Mutating a nanobody against a DUF1540 domain-containing protein

The target, a DUF1540 domain-containing protein from Bacillota: MAELTCSVNTCASHNGGYCCRNSIKIDGHSAVMKDQTFCGSFQQKTGGAVNAACGSTPNPHMEIRCSASHCAHNQGGHCSAENVTVSGGSVTEMTETICDSFEAR

The starting binder, a nanobody (VHH) of 118 residues: QVQLVESGGGLVQPGGSLRLSCAASGFTFSSYSMNWYRQVPGQGLEWVTSIFTKGRTRYADSVKGRFTVSRDNPKSTVSLQMNSLKPEDTGVYYCMARPANYGDVLHWGQGTQVTVSS

This is the structural model for those sequences.
């Protein structure tokens, strides 16, 4: 379980610097550098009628699955870091997001 | 079969310019983000720049304002204009392609040498 902060404000699950999902997946199986990782759970906010607004409550305990097997924090497909940061800002593609906590082992 | 072929490297003096090109084949180019990396002597592999499928760009701080990446989807090419070159820009420059919404397969070129020396 990790505390997740996220700056990807174009994501449907983003609220106030936090993620409203109960779990996310970090992808980048072949990543050897952080810019090659991304949040696989990203969905761009759309003009659709679905109100997917998440609660404003911070999620201090997040399940983070991770396929970036070259990350020092990856323990059997799960992130062992205490704090994880996802960045990207106002992006439109999943692969524009970055796991800033990636560390090459 | 996927191929990425870099060209345009060479020897240039500090302050000079080079344009690198990467010709791609074997995949749907418009669905891939295109990336430049460089292998700097003694420092390992370094990300330089990315251009995403809709043309948004991202640059490493060390090259921002001096380098410009562009893509030509009809011709399946990505180019890197390098201006105001410095000795620390010396390295082997690699083109890399990654699917924009499925990032587990990375395709790499063989690289092109850029040497900045007086």
């Amino acid at each position: 379980m990790a505390e997740l902060t996220c700056s990807v404000n174009t994501c449907a699950s983003h609220n106030g610097g936090y993620c409203c999902r109960n779990s996310i997946k970090i992808d980048g199986h072949s990543a050897v550098m952080k810019d090659q990782t991304f949040c696989g759970s990203f969905q761009q906010k759309t003009g659709g009628a679905v109100n997917a607004a998440c609660g404003s409550t911070p999620n201090p305990h997040m399940e983070i699955r991770c396929s970036a097997s070259h990350c020092a924090h990856n323990q059997g497909g799960h992130c062992s870091a205490e704090n994880v940061t996802v960045s990207g800002g106002s992006v439109t593609e999943m692969t524009e997001t970055i796991c800033d906590s990636f560390e090459a082992r | 079969q996927v191929q990425l072929v870099e060209s345009g490297g060479g020897l240039v003096q500090p302050g000079g310019s080079l344009r690198l090109s990467c010709a791609a084949s074997g995949f749907t180019f418009s669905s891939y983000s295109m990336n430049w990396y460089r292998q700097v002597p003694g420092q390992g592999l370094e990300w330089v720049t990315s251009i995403f499928t809709k043309g948004r760009t991202r640059y490493a701080d060390s090259v921002k304002g001096r380098f410009t990446v562009s893509r030509d989807n009809p011709k399946s090419t990505v180019s890197l204009q390098m201006n105001s070159l410095k000795p620390e820009d010396t390295g082997v420059y690699y083109c890399m392609a990654r699917p924009a919404n499925y990032g587990d397969v990375l395709h790499w070129g063989q690289g092109t040498q850029v040497t900045v020396s007086s």

Residues are numbered sequentially along each chain, not by an antibody scheme. Every structure and outcome here is a computed prediction, with no affinity measurement behind it.

The site spanned two short helical stretches of the target and their neighboring loops. In the starting model, the binder's framework residues Tyr37, Leu45 and Trp47 covered target Met33, Asp35 and Gln36. Its CDR2 loop faced the acidic target residues Glu93 and Glu96, while CDR3 ran from target Met94 and Thr95 across to the loop containing Gly28, His29 and Ser30. Each variant was made from the running best and compared with it.

1. Y102N/G103D changed CDR3, where Tyr102 had no steady target contact and Gly103 only grazed target Phe38. The calculation strongly favored the variant, which became the running best. Asn102 made little contact, but Asp103 settled against target Asp27, Gly28, His29 and Phe38, hydrogen bonding to the backbone of Gly28 and His29 and to the His29 side chain. These bonds plausibly outweighed the like charge of Asp27 and some contacts lost by binder Arg98 and Asp104, although the mutations were not separated.

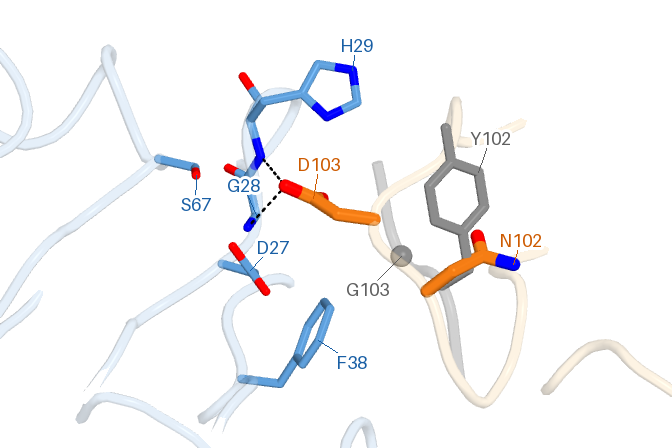
G103D and Y102N beside target Asp27, Gly28, His29, Phe38 and Ser67, with old side chains in gray, new ones in orange and target residues in blue. In every panel, a dashed line is a polar contact in that particular model; a bond that most other predictions lack is treated as absent in the text.

2. K54V/R56W/R58N/A100P altered CDR2 and CDR3. Lys54 had brushed target Glu93, Arg56 formed a salt bridge with target Glu96, and Arg58 bonded to the target backbone at Gly88 and Glu96. Ala100 lay against target Glu93 and bonded through its backbone to Thr95. The variant was expected to be a much weaker binder, and no reliable pose emerged. Stripping positive charge from beside an acidic surface was a likely cause, and proline also lacks a backbone NH to donate.

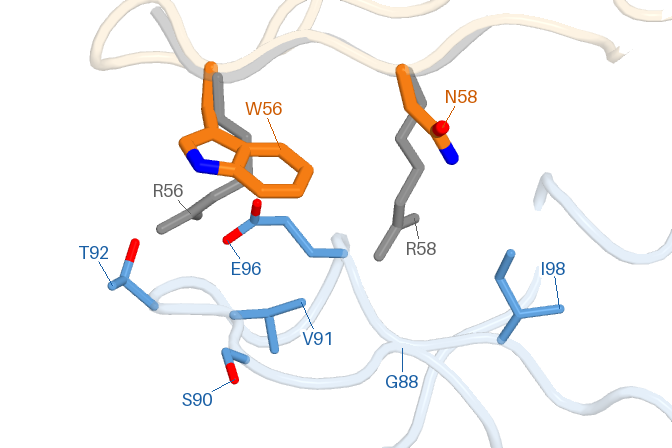
R56W and R58N, laid onto the earlier design's pose, near target Gly88, Ser90 and Glu96.

3. F52Y/R56Y placed tyrosines on the CDR2 positions that met target Glu96, Phe52 by packing and Arg56 by a salt bridge. The pair was predicted to destabilize the complex severely, leaving its arrangement uncertain. Tyrosine cannot pair charges with glutamate, though the added hydroxyl at position 52 may also have mattered.

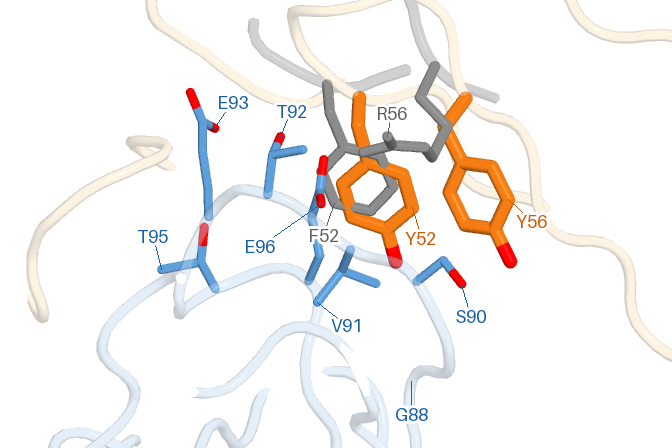
R56Y and F52Y near target Glu93, Thr95 and Glu96.

4. R98S/N101L/N102D/D103N rewrote much of CDR3. Arg98 had bonded to the target backbone at Asp35 and Thr95, Asp103 held the target's His29 loop, and the two asparagines made only glancing contacts. The calculation strongly disfavored this variant and could not place it with confidence. Serine was probably too short to replace arginine, and Asp103 lost its charge at the same time.

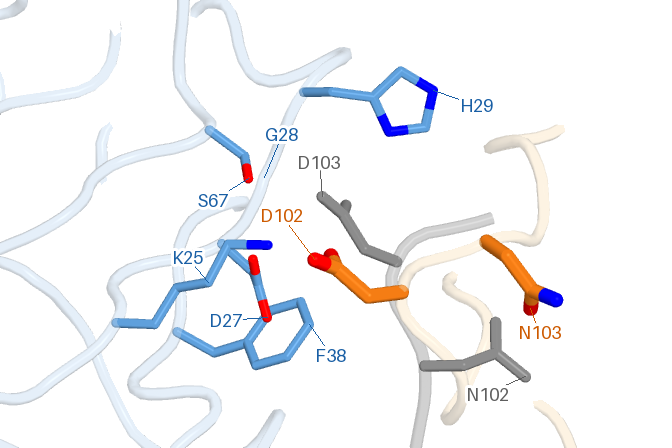
D103N and N102D, laid onto the earlier design's pose, near target Asp27, His29 and Phe38.

5. F52L/R56L/D103F/L106F put hydrophobic side chains in both loops. Phe52 and Arg56 had engaged target Glu96, Asp103 the target's His29 loop, and Leu106 target Gln36. Much weaker binding was expected, with no dependable model of the complex. Leucine and phenylalanine presumably could not make up for the lost salt bridge and hydrogen bonds.

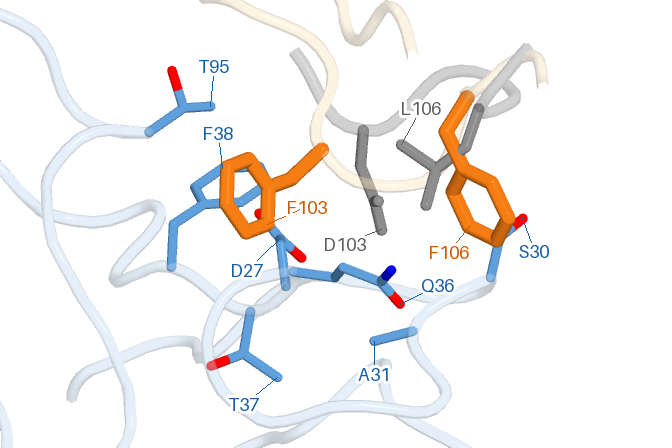
D103F and L106F, laid onto the earlier design's pose, near target Asp27, Gln36 and Phe38.

6. A100R/L106P replaced two CDR3 residues: Ala100, which touched target Glu93 and Thr95, and Leu106, which rested on target Gln36. The variant was heavily disfavored by the calculation, and its pose was unresolved. Arginine might seem to suit a nearby glutamate, but its bulk, or the backbone restriction of proline, may have distorted the loop.

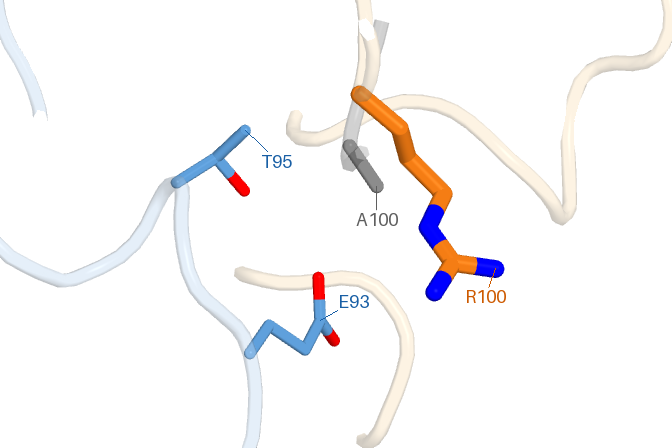
A100R beside target Glu93 and Thr95.

7. F52I/T53A trimmed CDR2, where Phe52 lay against target Glu96 and Thr53 hydrogen bonded to target Glu93. It was expected to be a weaker binder. Ile52 still packed on Glu96 and reached Glu93 too, but Ala53 hardly met the target, and binder Asp103 lost a backbone bond to target His29. The missing threonine hydroxyl may have contributed, though the ring at position 52 was removed with it.

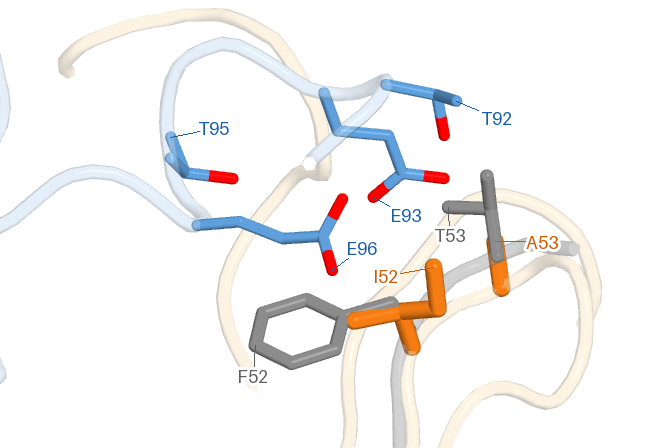
F52I and T53A near target Glu93, Thr95 and Glu96.

8. D104G removed a CDR3 side chain that now only skimmed target His29. The mutation was predicted to stabilize the complex and was carried into the running best. Gly104 made equally little contact, while binder Arg98 regained a hydrogen bond to the backbone of target Gln36. Glycine may have let the loop settle more easily, or relieved a crowding of negative charge beside binder Asp103.

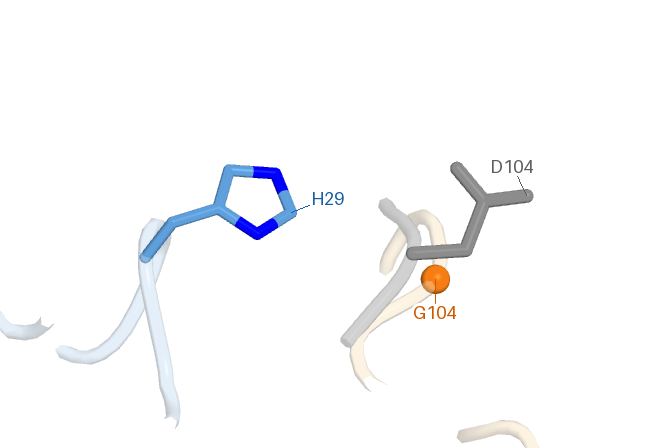
D104G beside target His29.

9. F52Y/T53E/R98W/A100L enlarged or reshaped residues in both loops. Phe52 had touched target Glu93 and Glu96, Thr53 bonded to target Glu93, Arg98 to the target backbone at Asp35 through Thr37 and Thr95, and Ala100 to target Thr95. The calculation predicted severe destabilization and gave no trustworthy pose. Glu53 would have faced a like charge, and tryptophan was unlikely to reproduce the arginine's hydrogen bonding.

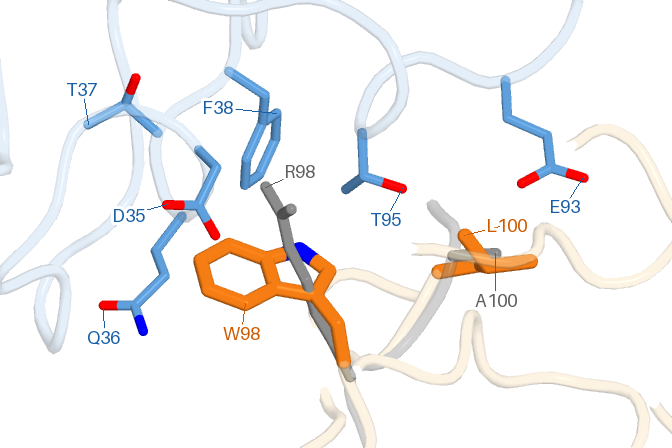
R98W and A100L, laid onto the earlier design's pose, near target Asp35, Gln36 and Thr95.

10. R56N/D103E changed Arg56, which bonded to the backbone of target Ser90 as well as pairing with Glu96, and Asp103, which bonded to the target's His29 loop and Ser67. This was expected to be a far weaker binder, and its position on the target was unclear. Glutamate kept the charge but may have been too long; the loss of the arginine could equally have been responsible.

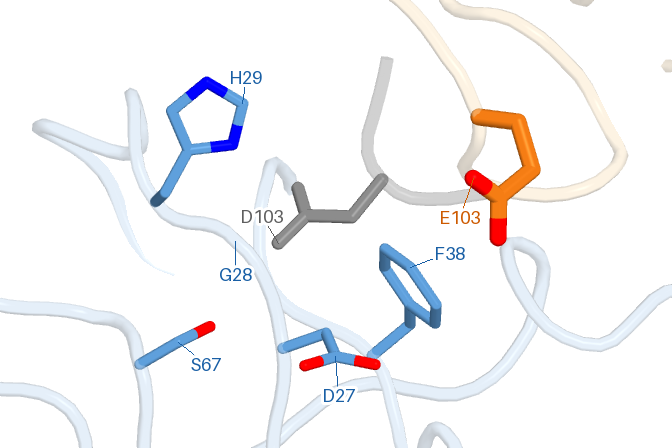
D103E, laid onto the earlier design's pose, near target Asp27, His29 and Ser67.

11. V105D introduced a charge at a CDR3 position with no steady target contact. Predicted stability was essentially unchanged, so the running best stayed as it was. Asp105 did hydrogen bond to target His29, but the gain may have been offset by the cost of drawing a carboxylate out of water.

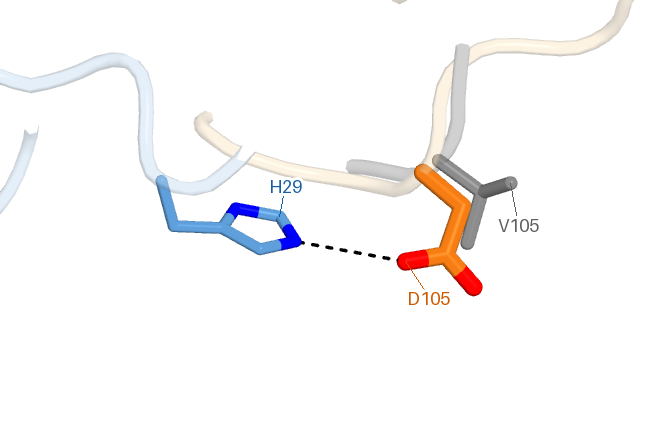
V105D beside target His29.

12. S31D/S33G/N101Y/V105D combined changes in CDR1 and CDR3. Of the old residues, only Asn101 had a steady contact, a hydrogen bond to the backbone of target Met94. The calculation favored the variant, and all four mutations entered the running best. Asp105 again bonded to target His29, but Asp31, Gly33 and Tyr101 had no lasting target contacts. Binder Ala100 lost its bonds to target Thr95, and Asp103 its packing on target Phe38. The contacts did not explain the gain; since V105D alone had been neutral, the other mutations probably contributed, perhaps through loop shape.

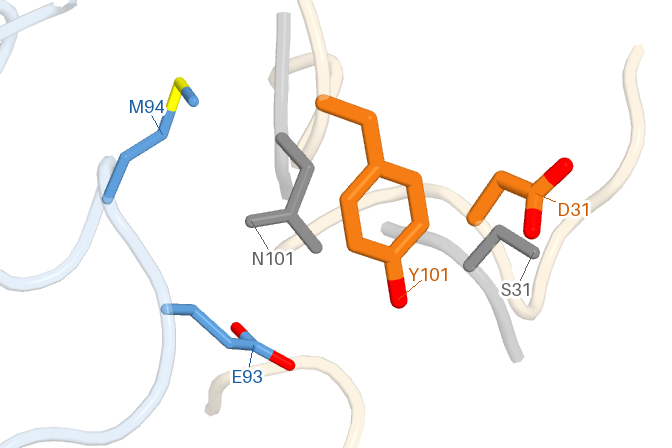
N101Y and S31D, with target Glu93 and Met94.

13. K54T/R56P altered CDR2, where Lys54 lightly touched target Thr92 and Glu93, and Arg56 held target Ser90 and Glu96. A large loss of stability was predicted. Thr54 was as peripheral as the lysine, whereas Pro56 merely grazed Glu96. Binder Tyr37 also lost its hold on target Asp35. The missing arginine contacts were the likeliest cause, possibly compounded by proline's effect on the loop.

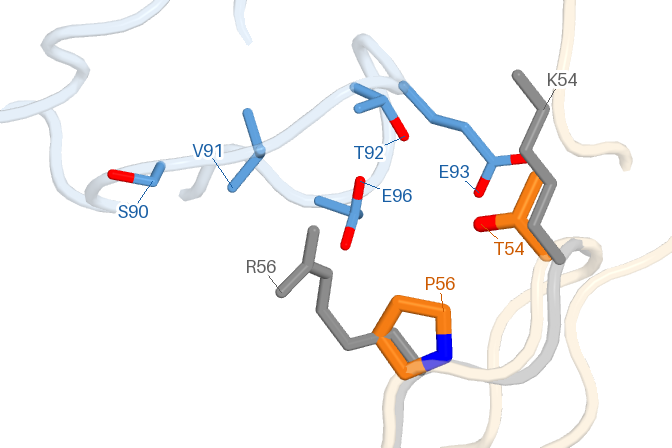
R56P and K54T near target Ser90, Glu93 and Glu96.

14. R56K/R58Y/D105S/L106Q exchanged both CDR2 arginines, which engaged target Gly88, Ser90 and Glu96, along with Asp105, bonded to target His29, and Leu106, resting on target Ser30 and Gln36. The variant was strongly disfavored by the calculation, and no convincing pose was found. Keeping a positive charge at position 56 was not enough in this combination, perhaps because lysine lacks arginine's broad hydrogen-bonding group.

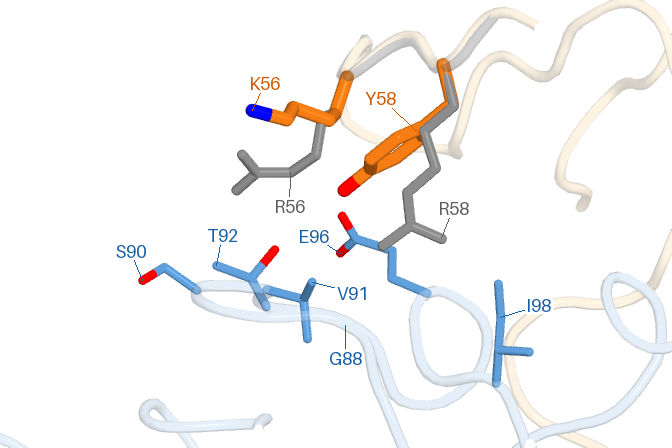
R58Y and R56K, laid onto the earlier design's pose, near target Gly88, Ser90 and Glu96.

15. D103N alone turned a carboxylate into an amide of similar size. Asp103 had bonded to target Gly28, His29 and Ser67 while lying close to the like charge of Asp27. The variant was expected to be a much weaker binder. Asn103 kept the hydrogen bonds and removed the charge conflict, losing only packing on Gly28, so the contacts said little about so large an effect. The likely inference was that a charged acceptor made stronger bonds in this loop than a neutral one.

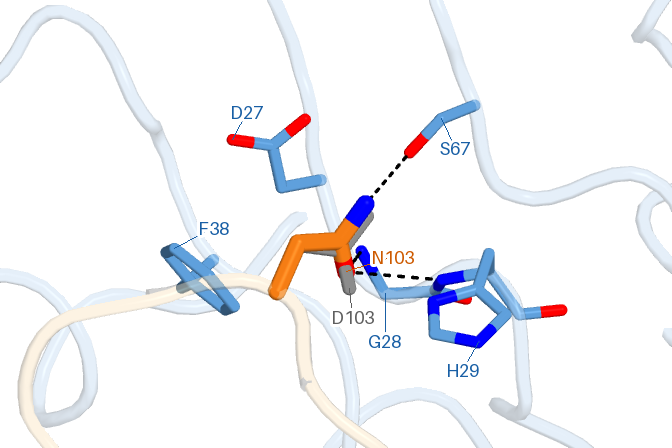
D103N among target Asp27, Gly28, His29, Phe38 and Ser67.

16. R98K/P99I/G104N/D105N changed CDR3 again. Arg98 had bonded to the target backbone at Asp35 and Thr95, Asp105 bonded to target His29, and Pro99 and Gly104 made marginal contacts. The set was predicted to destabilize the complex greatly. Lys98 nevertheless bonded to the target backbone at Asp35, Thr37, Thr95 and Thr97, and Asn105 reached target Gly28 and Phe38. Binder Tyr37 and Arg58 lost contacts, suggesting that a reshaped loop had disturbed the fit elsewhere.

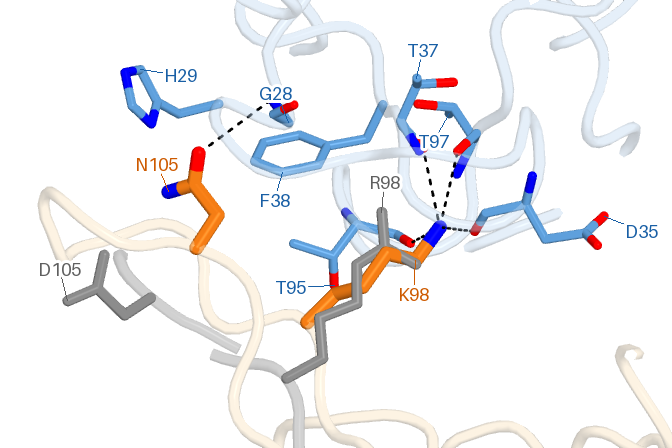
R98K and D105N near target Gly28, Asp35, Phe38 and Thr95.

17. G104K/D105N replaced the CDR3 glycine that skimmed target His29 and the aspartate that bonded to it. The calculation disfavored the pair by a wide margin. Neither new residue held a steady target contact, and binder Tyr37, Arg58 and Arg98 each lost an interaction. Because gaining Asp105 had been neutral earlier, the side chain added at position 104 was the more likely cause.

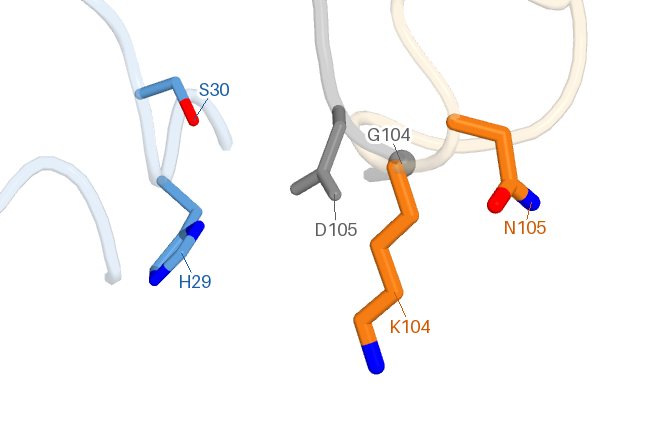
D105N and G104K beside target His29 and Ser30.

18. T53N/P99Y changed Thr53 in CDR2, hydrogen bonded to target Glu93, and Pro99 in CDR3, which just reached target Thr95. Binding was expected to be about the same, and the running best was kept. Both new residues made only faint contact, but binder Lys54 formed a salt bridge with Glu93 and Tyr101 packed against it. Such gains may have balanced the losses at positions 53, 58 and 98, so the threonine's bond appeared replaceable.

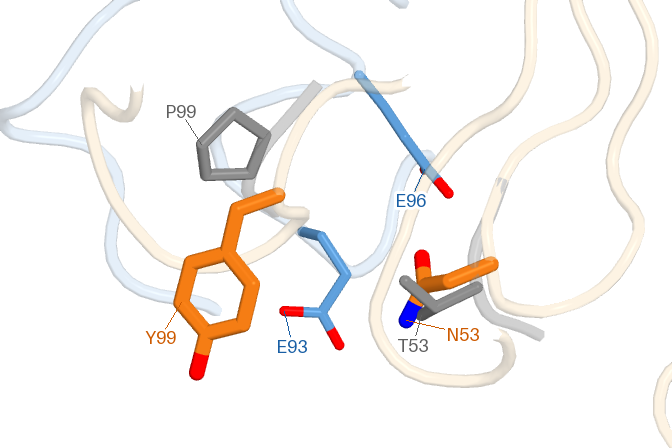
T53N and P99Y, with target Glu93 and Glu96.

19. Y101N/D103G/G104D/D105V restored four starting residues in CDR3. Asp103 had gripped the target's His29 loop and Asp105 bonded to His29, while Tyr101 and Gly104 made little or no contact. The variant was predicted to destabilize the complex sharply. Asp104 took over backbone bonds to target Gly28 and His29, but no bond to the His29 side chain or Ser67 remained. An aspartate one position along was apparently a poor substitute.

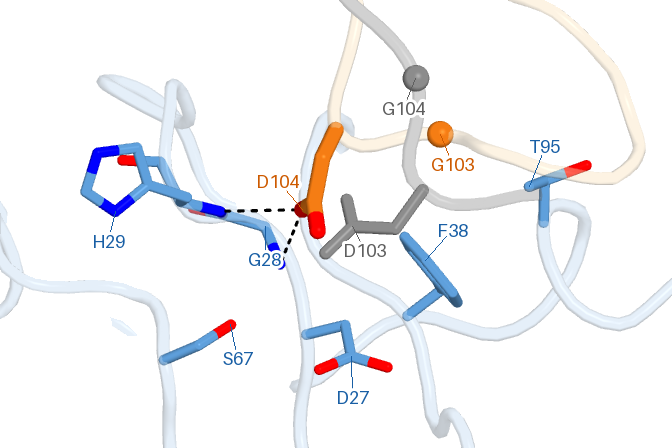
D103G and G104D, with the old binder laid onto the new pose, near target Asp27, His29 and Ser67.

The overall best was variant 12, which carried S31D/S33G/N101Y/Y102N/G103D/D104G/V105D. It was expected to be a far stronger binder than the starting design, and its interface was modelled with confidence.

Its sequence: QVQLVESGGGLVQPGGSLRLSCAASGFTFSDYGMNWYRQVPGQGLEWVTSIFTKGRTRYADSVKGRFTVSRDNPKSTVSLQMNSLKPEDTGVYYCMARPAYNDGDLHWGQGTQVTVSS

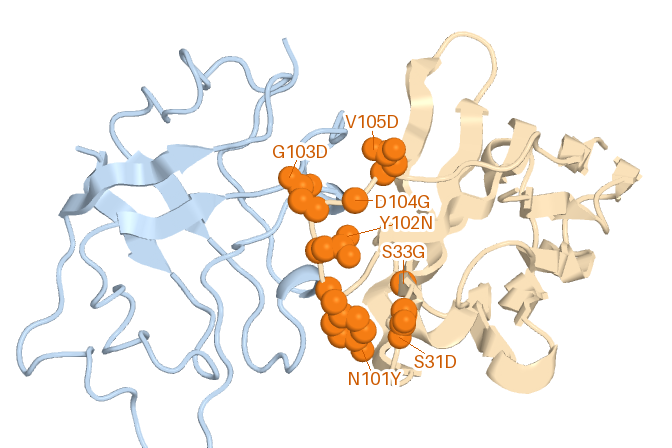
The whole final complex, with the target in pale blue, the binder in pale orange and side chains that differ from the start as orange spheres.

The predictions favored a binder that met this target with well-placed charged and polar groups. The clearest preference was for aspartate at position 103, bonding to target Gly28, His29 and Ser67 despite the nearby Asp27, with glycine following at position 104. Arg56 and Arg58 held the region around target Glu96, and Arg98 bonded to the target backbone at Asp35 and Thr95. Every variant that replaced one of these arginines was strongly disfavored, although none did so in isolation. Phe52 and Leu106 supplied packing, as did framework Tyr37, Leu45 and Trp47, which were never varied. Target Glu93 appeared to want a polar partner, from either position 53 or 54, while position 105 accepted valine or aspartate. The predictions argued against neutralizing or shifting Asp103, restoring a side chain at position 104, and trading the charged anchors for hydrophobic residues or proline.